The target was the transposase InsH N-terminal domain-containing protein from a SAR324 cluster bacterium.

Target sequence: MKGKSPDSSQTSFLLMNGLCEQLNPRHSIYQLSKIIDWESLENDFTRLYSRRGRPAKPVRLMISLLLLKQLHDLSDDQVVEGWIENPYWQLLSGEHELQWSAPVASSDLTHFRKSVLVKRVPRVS

Starting minibinder: SPETQQANLQALAIVNLEAIGESSGLGYREEKRLFREYKRRIRGARSEEELRRILDEFEEAIERQ

Backbone model:
Amino acid sequence: MKGKSPDSSQTSFLLMNGLCEQLNPRHSIYQLSKIIDWESLENDFTRLYSRRGRPAKPVRLMISLLLLKQLHDLSDDQVVEGWIENPYWQLLSGEHELQWSAPVASSDLTHFRKSVLVKRVPRVS
Amino acid sequence: SPETQQANLQALAIVNLEAIGESSGLGYREEKRLFREYKRRIRGARSEEELRRILDEFEEAIERQ
Repeated sequence: MKGKSPDSSQTSFLLMNGLCEQLNPRHSIYQLSKIIDWESLENDFTRLYSRRGRPAKPVRLMISLLLLKQLHDLSDDQVVEGWIENPYWQLLSGEHELQWSAPVASSDLTHFRKSVLVKRVPRVS
Repeated sequence: SPETQQANLQALAIVNLEAIGESSGLGYREEKRLFREYKRRIRGARSEEELRRILDEFEEAIERQ
């Protein structure tokens, strides 16, 4: 290896690197994915809103879908469909490579929101 | 960093907004109006204390509907 990982015949494979390397780092969603401290956010979320029995879906994915939904004024179905077609949304969600199928059903978002409210039951005197 | 703290808090605020709205039982039009108002305030907030206050006000507004 003369100071470079691939030879010239592998240049096209370098272009197939992970989403971080292929996407424009000036894109607002790319920047958001890097500004958020996902470990801290997930820990805060788990401490404040989760009880025993973790969600079946990755917390980062679910938070990202709700964020994207509100950023773009979309329905649950629209954000899931848009996620399949938008590599920046997949990056935000924690994906390293392009995904071809829906990450969740829209009903999973409903379940997720209901589980958050349950853990925030109003304090009774 | 301050930018990270802000982004993390806004993310949590949006999740809370969605969860509170899910339980609301409001008609579609009233819920949409309240979401738009409080979402705008969340985007304009500049401190953790302000975000927490906005969420408390939203929850209270939902409960009064």

Every structure and outcome here was computed, not measured in an assay.

## Variant 1: E18H+E59R

In the binder's first helix, E18 formed salt bridges with target K69 and R113 and a hydrogen bond to Q70. Binder E59 only grazed target R120. For this pair of mutations, the predicted consequence was much worse binding.

H18 still touched the target and hydrogen-bonded to its L66 backbone, but both salt bridges disappeared. A mostly neutral histidine probably suited this positive patch poorly, although E59R may have contributed.

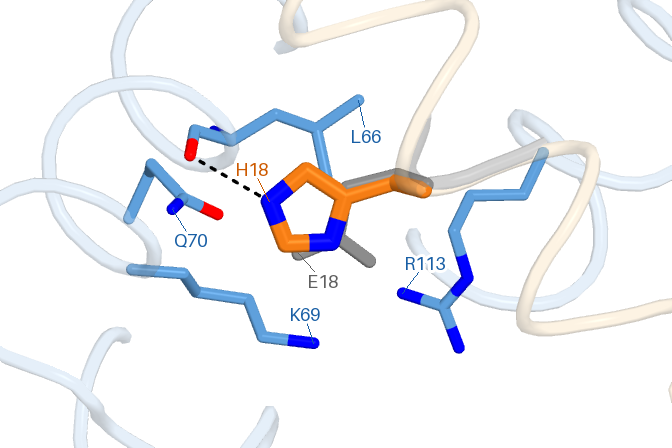
E18H with the old side chain in gray, the new in orange, and target L66, K69, Q70 and R113 in blue. Here and below, any dashes link polar atoms that lie close in one sampled model; only those that persist from model to model count as bonds in the text.

## Variant 2: A19M+E22W

Binder A19 rested on target V116, while E22 touched target K114 and paired with R113. What did these mutations do? They left predicted affinity about the same.

M19 reached further, adding target Y49 and R113, and W22 kept its neighbors without the salt bridge. Binder A11, V15 and E18 each lost some packing, so gains and losses may have cancelled.

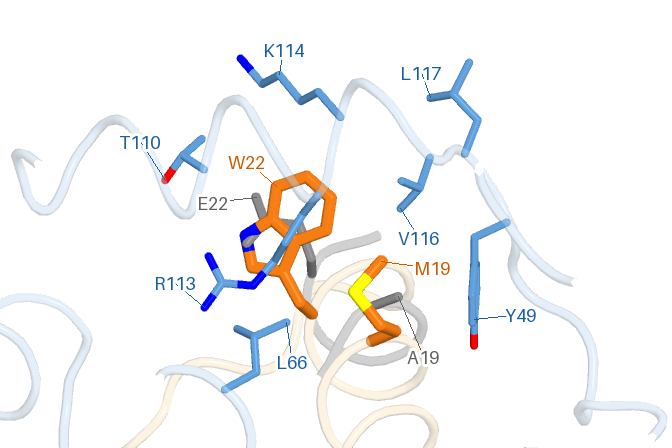
A19M+E22W beside target Y49, R113, K114 and V116.

## Variant 3: N8V

Binder N8 hydrogen-bonded to the backbone of target D37. Given N8V, the variant was expected to fall far short of the current lead, still the starting design.

The binder could no longer be placed reliably on the target. Valine's side chain cannot form hydrogen bonds, so the mutation may have removed an anchor for the first helix.

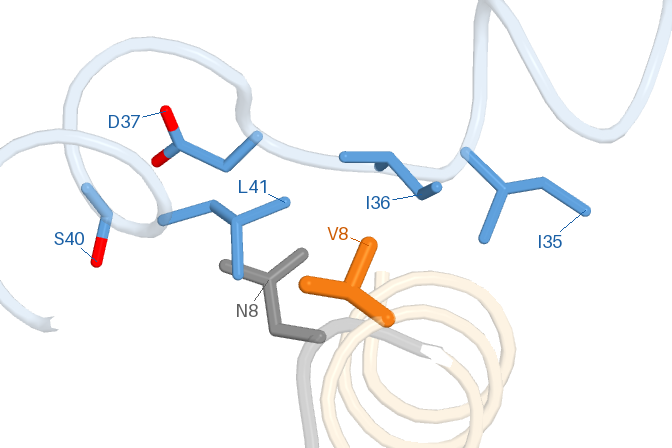
N8V overlaid on the earlier design's pose, near target I35, D37 and L41.

## Variant 4: L12R+E22L+L26A

Binder L12 lay against target L41, F45 and Y49, E22 paired with target R113, and loop residue L26 had no lasting contact. With these mutations, the binder's modelled hold tightened, and this became the current lead.

R12 stayed against target F45 and gained a salt bridge to D44, while L22 leaned on target R113. Arginine plausibly suited a spot where an aromatic ring adjoined an acid, but the three mutations were not separated.

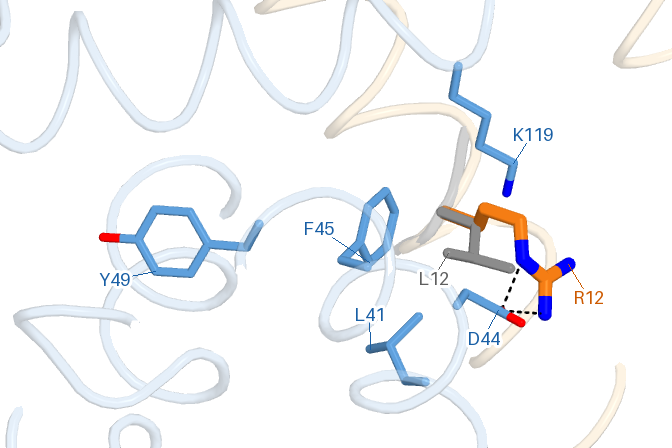
L12R among target L41, D44, F45 and Y49.

## Variant 5: N16Q+L17Y+F35D

In the current lead, N16 touched target R120. Binder L17 brushed target Q70, and F35, in the second helix, packed against it. The computed consequence of changing all three was far weaker binding.

Q16 moved to target V118, while Y17 and D35 scarcely reached target Q70. Binder K39 also lost its bond to that residue's backbone. Trading an aromatic ring for an acid may have unsettled this region.

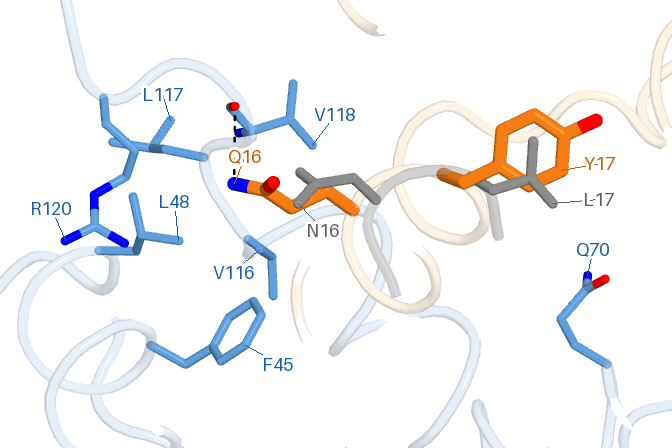
N16Q+L17Y with target Q70, V118 and R120.

## Variant 6: I14T

Binder I14 sat against target L67 and Q70. Here is what threonine did: it sharply lowered predicted affinity.

T14 kept both neighbors, but binder K39 lost a hydrogen bond to target Q70. A smaller, more polar side chain probably covered the target's leucine less well.

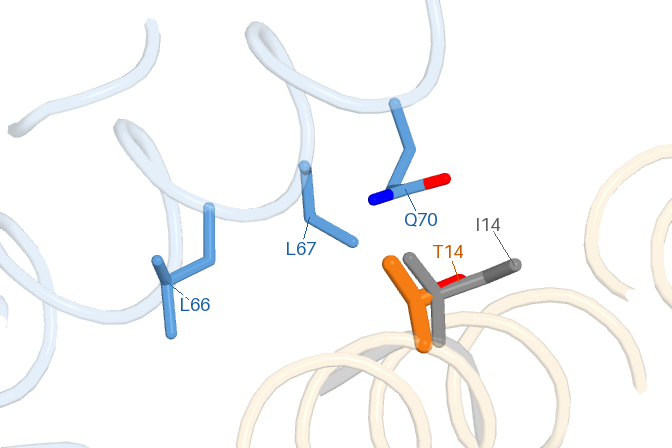
I14T facing target L66, L67 and Q70.

## Variant 7: I14V

Valine shortened the same binder residue, next to target L67 and Q70, without adding polarity. Given I14V, predicted binding fell well below that of the current lead.

V14 retained those partners, although binder R12 lost its packing with target D44. Together with the threonine result, this suggested that isoleucine's size and shape mattered beyond its being hydrophobic.

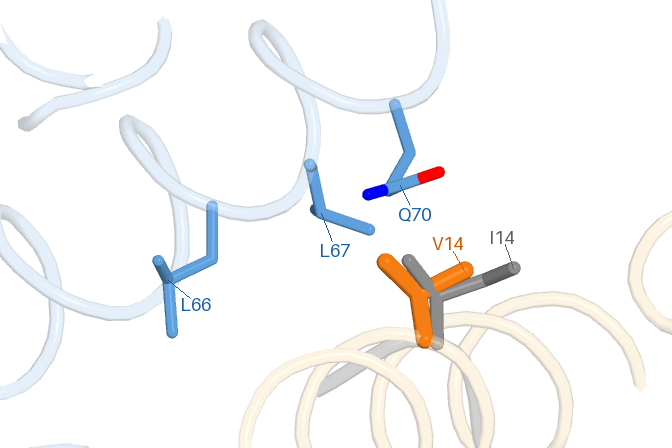
I14V facing target L66, L67 and Q70.

## Variant 8: R12L+R43Q+E48I

Binder R12 engaged target D44 and F45, whereas R43 and E48 had no persistent target partners. With these mutations, the predicted grip loosened greatly.

L12 packed against target L41, F45 and L48, and I48 reached target D44. However, the salt bridge was gone, the pose shifted, and binder E18 lost its hydrogen bond to target Q70. That was consistent with a useful role for R12, without isolating it.

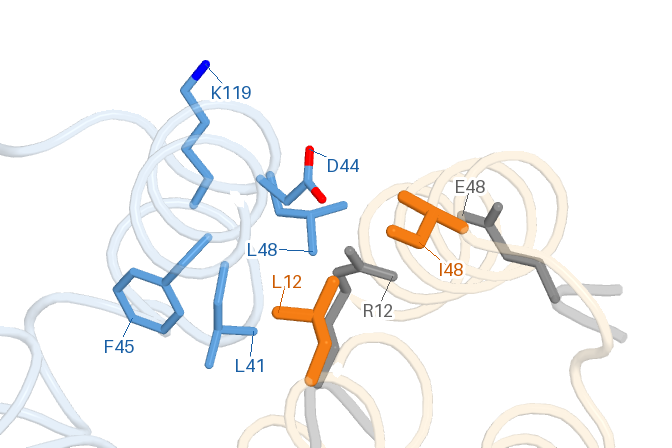
R12L+E48I around target L41, D44, F45 and L48.

## Variant 9: N16S+E18Q+R43K

Binder N16 touched target R120, E18 bridged target K69 and R113, and R43 made no regular contact. The consequence for modelled binding was a steep decline.

S16 and K43 had no stable partners. Q18 hydrogen-bonded to target Q70 and the L66 backbone but formed no salt bridges, and binder D56 lost its bridge to target R120. As with histidine, the missing charge at position 18 was a likely contributor.

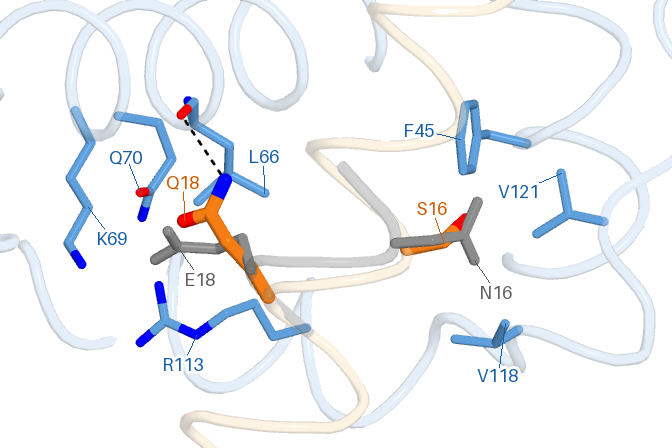
N16S+E18Q with target L66, K69, Q70 and R113.

## Variant 10: S23E

Late in the binder's first helix, S23 skimmed target K114 and L117. What glutamate did here was cut predicted affinity severely.

E23 settled against target L117 without forming a salt bridge to K114. No contacts were lost, so they did not explain the drop.

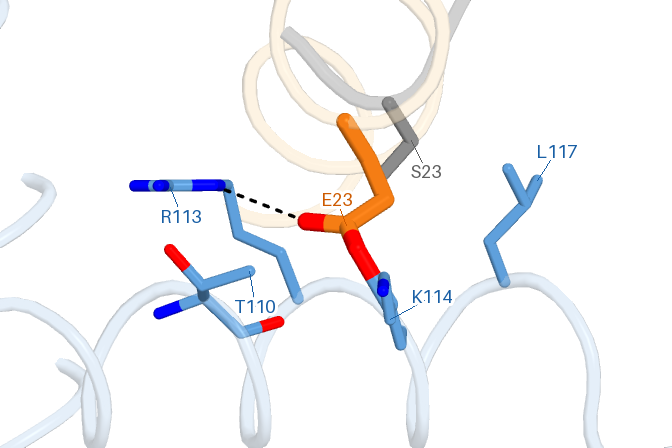
S23E near target R113, K114 and L117.

## Variant 11: E18D

Binder E18 paired with target K69 and R113, but also lay near the target's negative D76. Given E18D, the variant was expected to surpass the current lead in binding, and it took over that role.

D18 preserved both salt bridges and the hydrogen bond to target Q70, and no longer approached D76 closely. The shorter acid apparently kept the attraction while easing the repulsion.

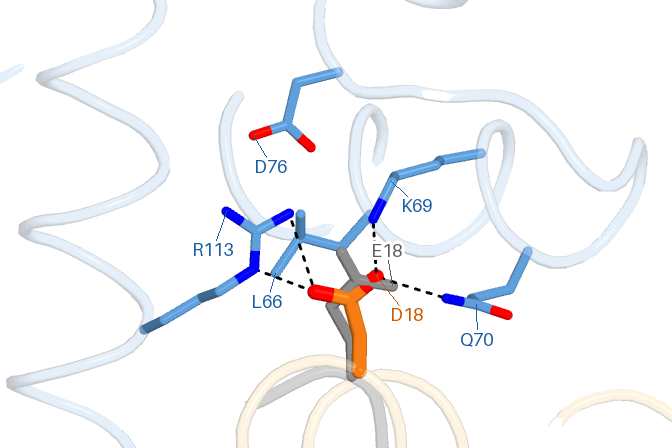
E18D among target K69, Q70, D76 and R113.

## Variant 12: N16I

Binder N16 now made only glancing contact with target F45 and V116. With N16I, the computed hold was essentially unchanged, and the current lead stayed.

I16 merely brushed those residues and target R120, probably burying too little surface to matter.

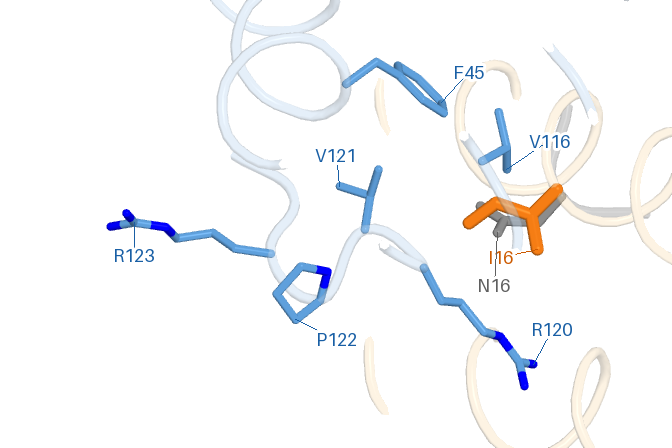
N16I near target F45, V116 and R120.

## Variant 13: D18P+L55A+E59L

Binder D18 engaged target L66, K69, Q70 and R113. In the third helix, L55 had no firm contact and E59 paired with target R123. The predicted consequence was a large loss of binding.

No trustworthy pose emerged from which to read contacts. Proline removes the charge and tends to break helices, making D18P the likeliest cause, though it was not tried alone.

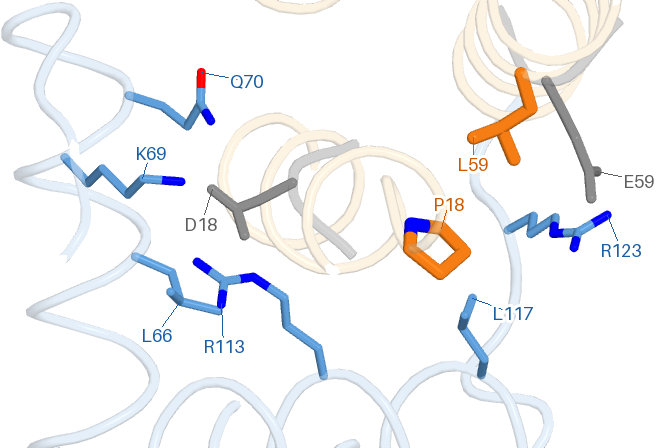
D18P+E59L overlaid on the earlier design's pose, with target K69, Q70, R113 and R123.

## Variant 14: N16I+E31M

Binder N16 lightly touched target F45 and V116, while E31, in the second helix, had no consistent target contact. Here is what the pair did: it raised predicted affinity, giving a new current lead.

I16 rested on target R120, and M31 remained off the interface. Meanwhile, binder Y28 gained packing with target D73 and L74 and a hydrogen bond to the L74 backbone. Because N16I alone had been neutral, E31M seemed to matter, by itself or with I16, perhaps by changing how the second helix sat.

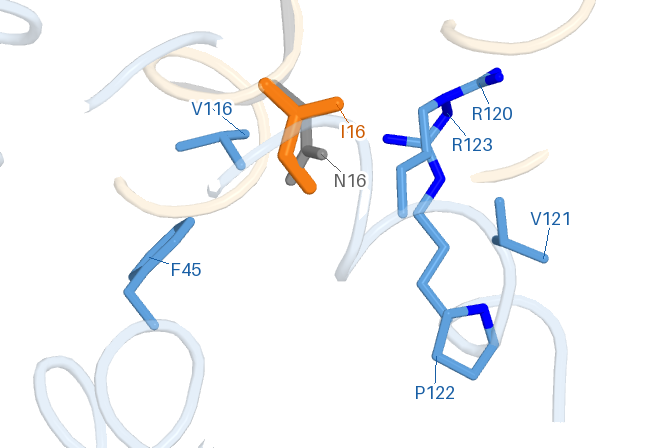
N16I alongside target F45, V116 and R120.

## Variant 15: E59S

Binder E59 now formed a salt bridge with target R120. Given E59S, the variant was expected to roughly equal the current lead, and it was not kept.

S59 let go of the target. The bridge was apparently dispensable, perhaps because binder D56 also paired with target R120.

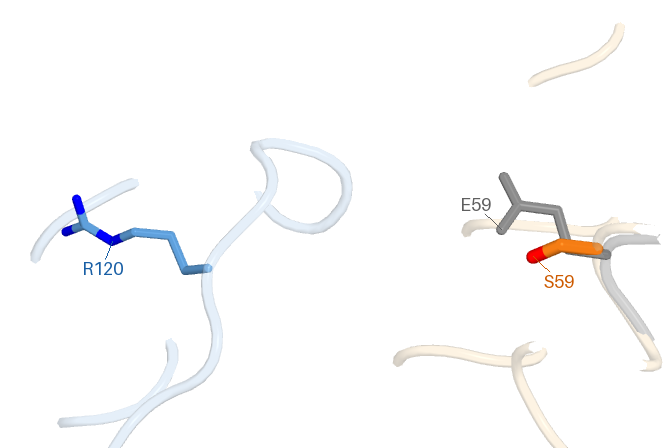
E59S beside target R120.

## Variant 16: Y28L+R36K+L55E

Binder Y28 lay along target D73, L74 and S75, bonding to that loop's backbone. Binder R36 paired with target D73, and L55 grazed target R120. With these mutations, the modelled hold became much looser.

Neither L28 nor K36 held the target, and binder I16 lost its packing with target R120. E55 gained salt bridges to target R120 and R123, which apparently could not make up for releasing the loop.

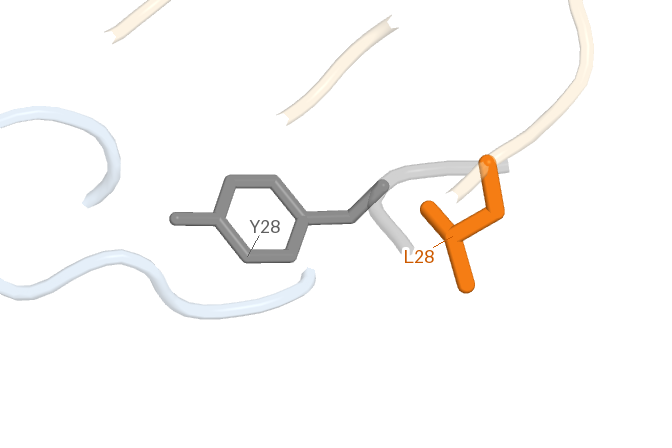
Y28L with the old binder overlaid on the new pose, and no target residue near enough to draw.

## Variant 17: I16L

Binder I16 rested against target R120. As for the consequence of I16L, predicted binding held about level, and the current lead remained.

L16 only skimmed target F45 and V121. As with the earlier swap from asparagine to isoleucine, this position seemed tolerant.

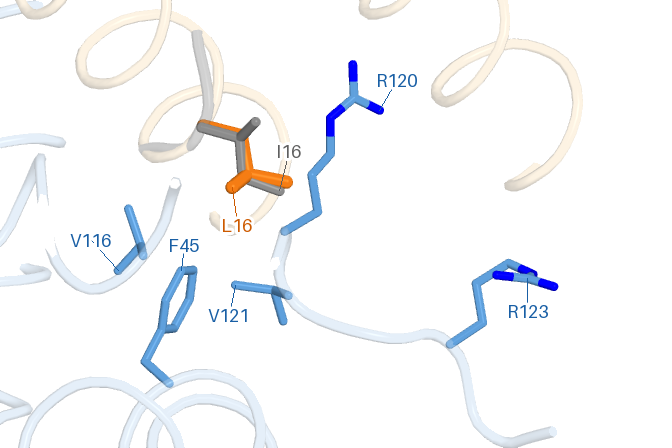
I16L near target F45, R120 and V121.

## Variant 18: R36Y+L55V

Binder R36 formed a salt bridge with target D73, while L55 hardly reached target R120. What these mutations did was lower predicted affinity substantially.

V55 remained marginal, Y36 made no lasting contact, and binder Y28 lost much of its grip on target D73 and L74. R36 may have helped hold the second helix against that loop, though an effect of L55V could not be excluded.

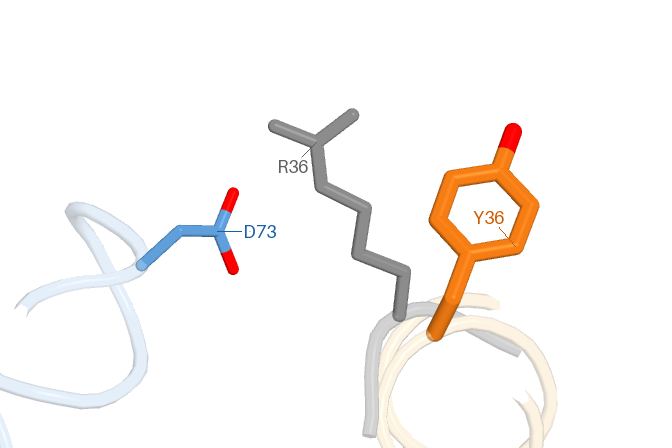
R36Y beside target D73.

## The final design and the target's preferences

The best design was variant 14, carrying L12R+N16I+E18D+E22L+L26A+E31M. It had a confidently modelled interface and was predicted to bind far better than the starting design.

Final sequence: SPETQQANLQARAIVILDAIGLSSGAGYREMKRLFREYKRRIRGARSEEELRRILDEFEEAIERQ

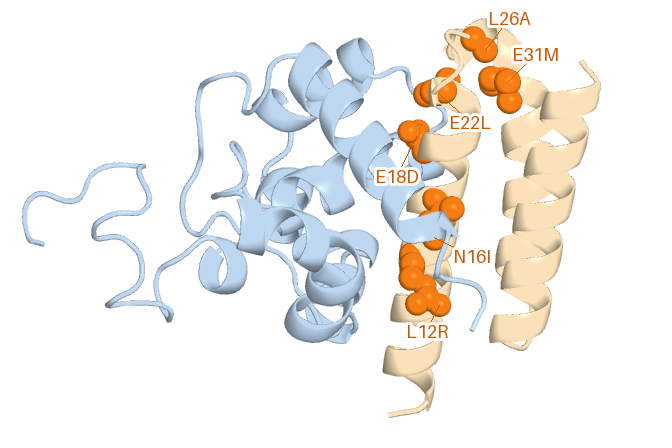
The final complex, with the target pale blue, the binder pale orange, and side chains changed from the start as orange spheres.

The predictions favored a first helix that laid A11, I14 and V15 against the target's hydrophobic F45, I63, L66 and L67, with the full bulk of isoleucine at position 14. Polar anchors flanked that patch: asparagine at 8 for the target's D37 backbone, probably arginine at 12 for target D44, and an acid at 18, preferably aspartate, for target K69 and R113.

On the second helix, they favored keeping tyrosine at 28 and arginine at 36 against the target's D73 to S75 loop, with binder F35 and K39 around target Q70. Binder positions 16 and 59 allowed more freedom.

The changes to avoid, by these predictions, were valine at 8, a smaller residue at 14 and glutamate at 23. Combined mutations also argued against removing the charge at 18 or giving up the loop contacts for extra salt bridges from the third helix.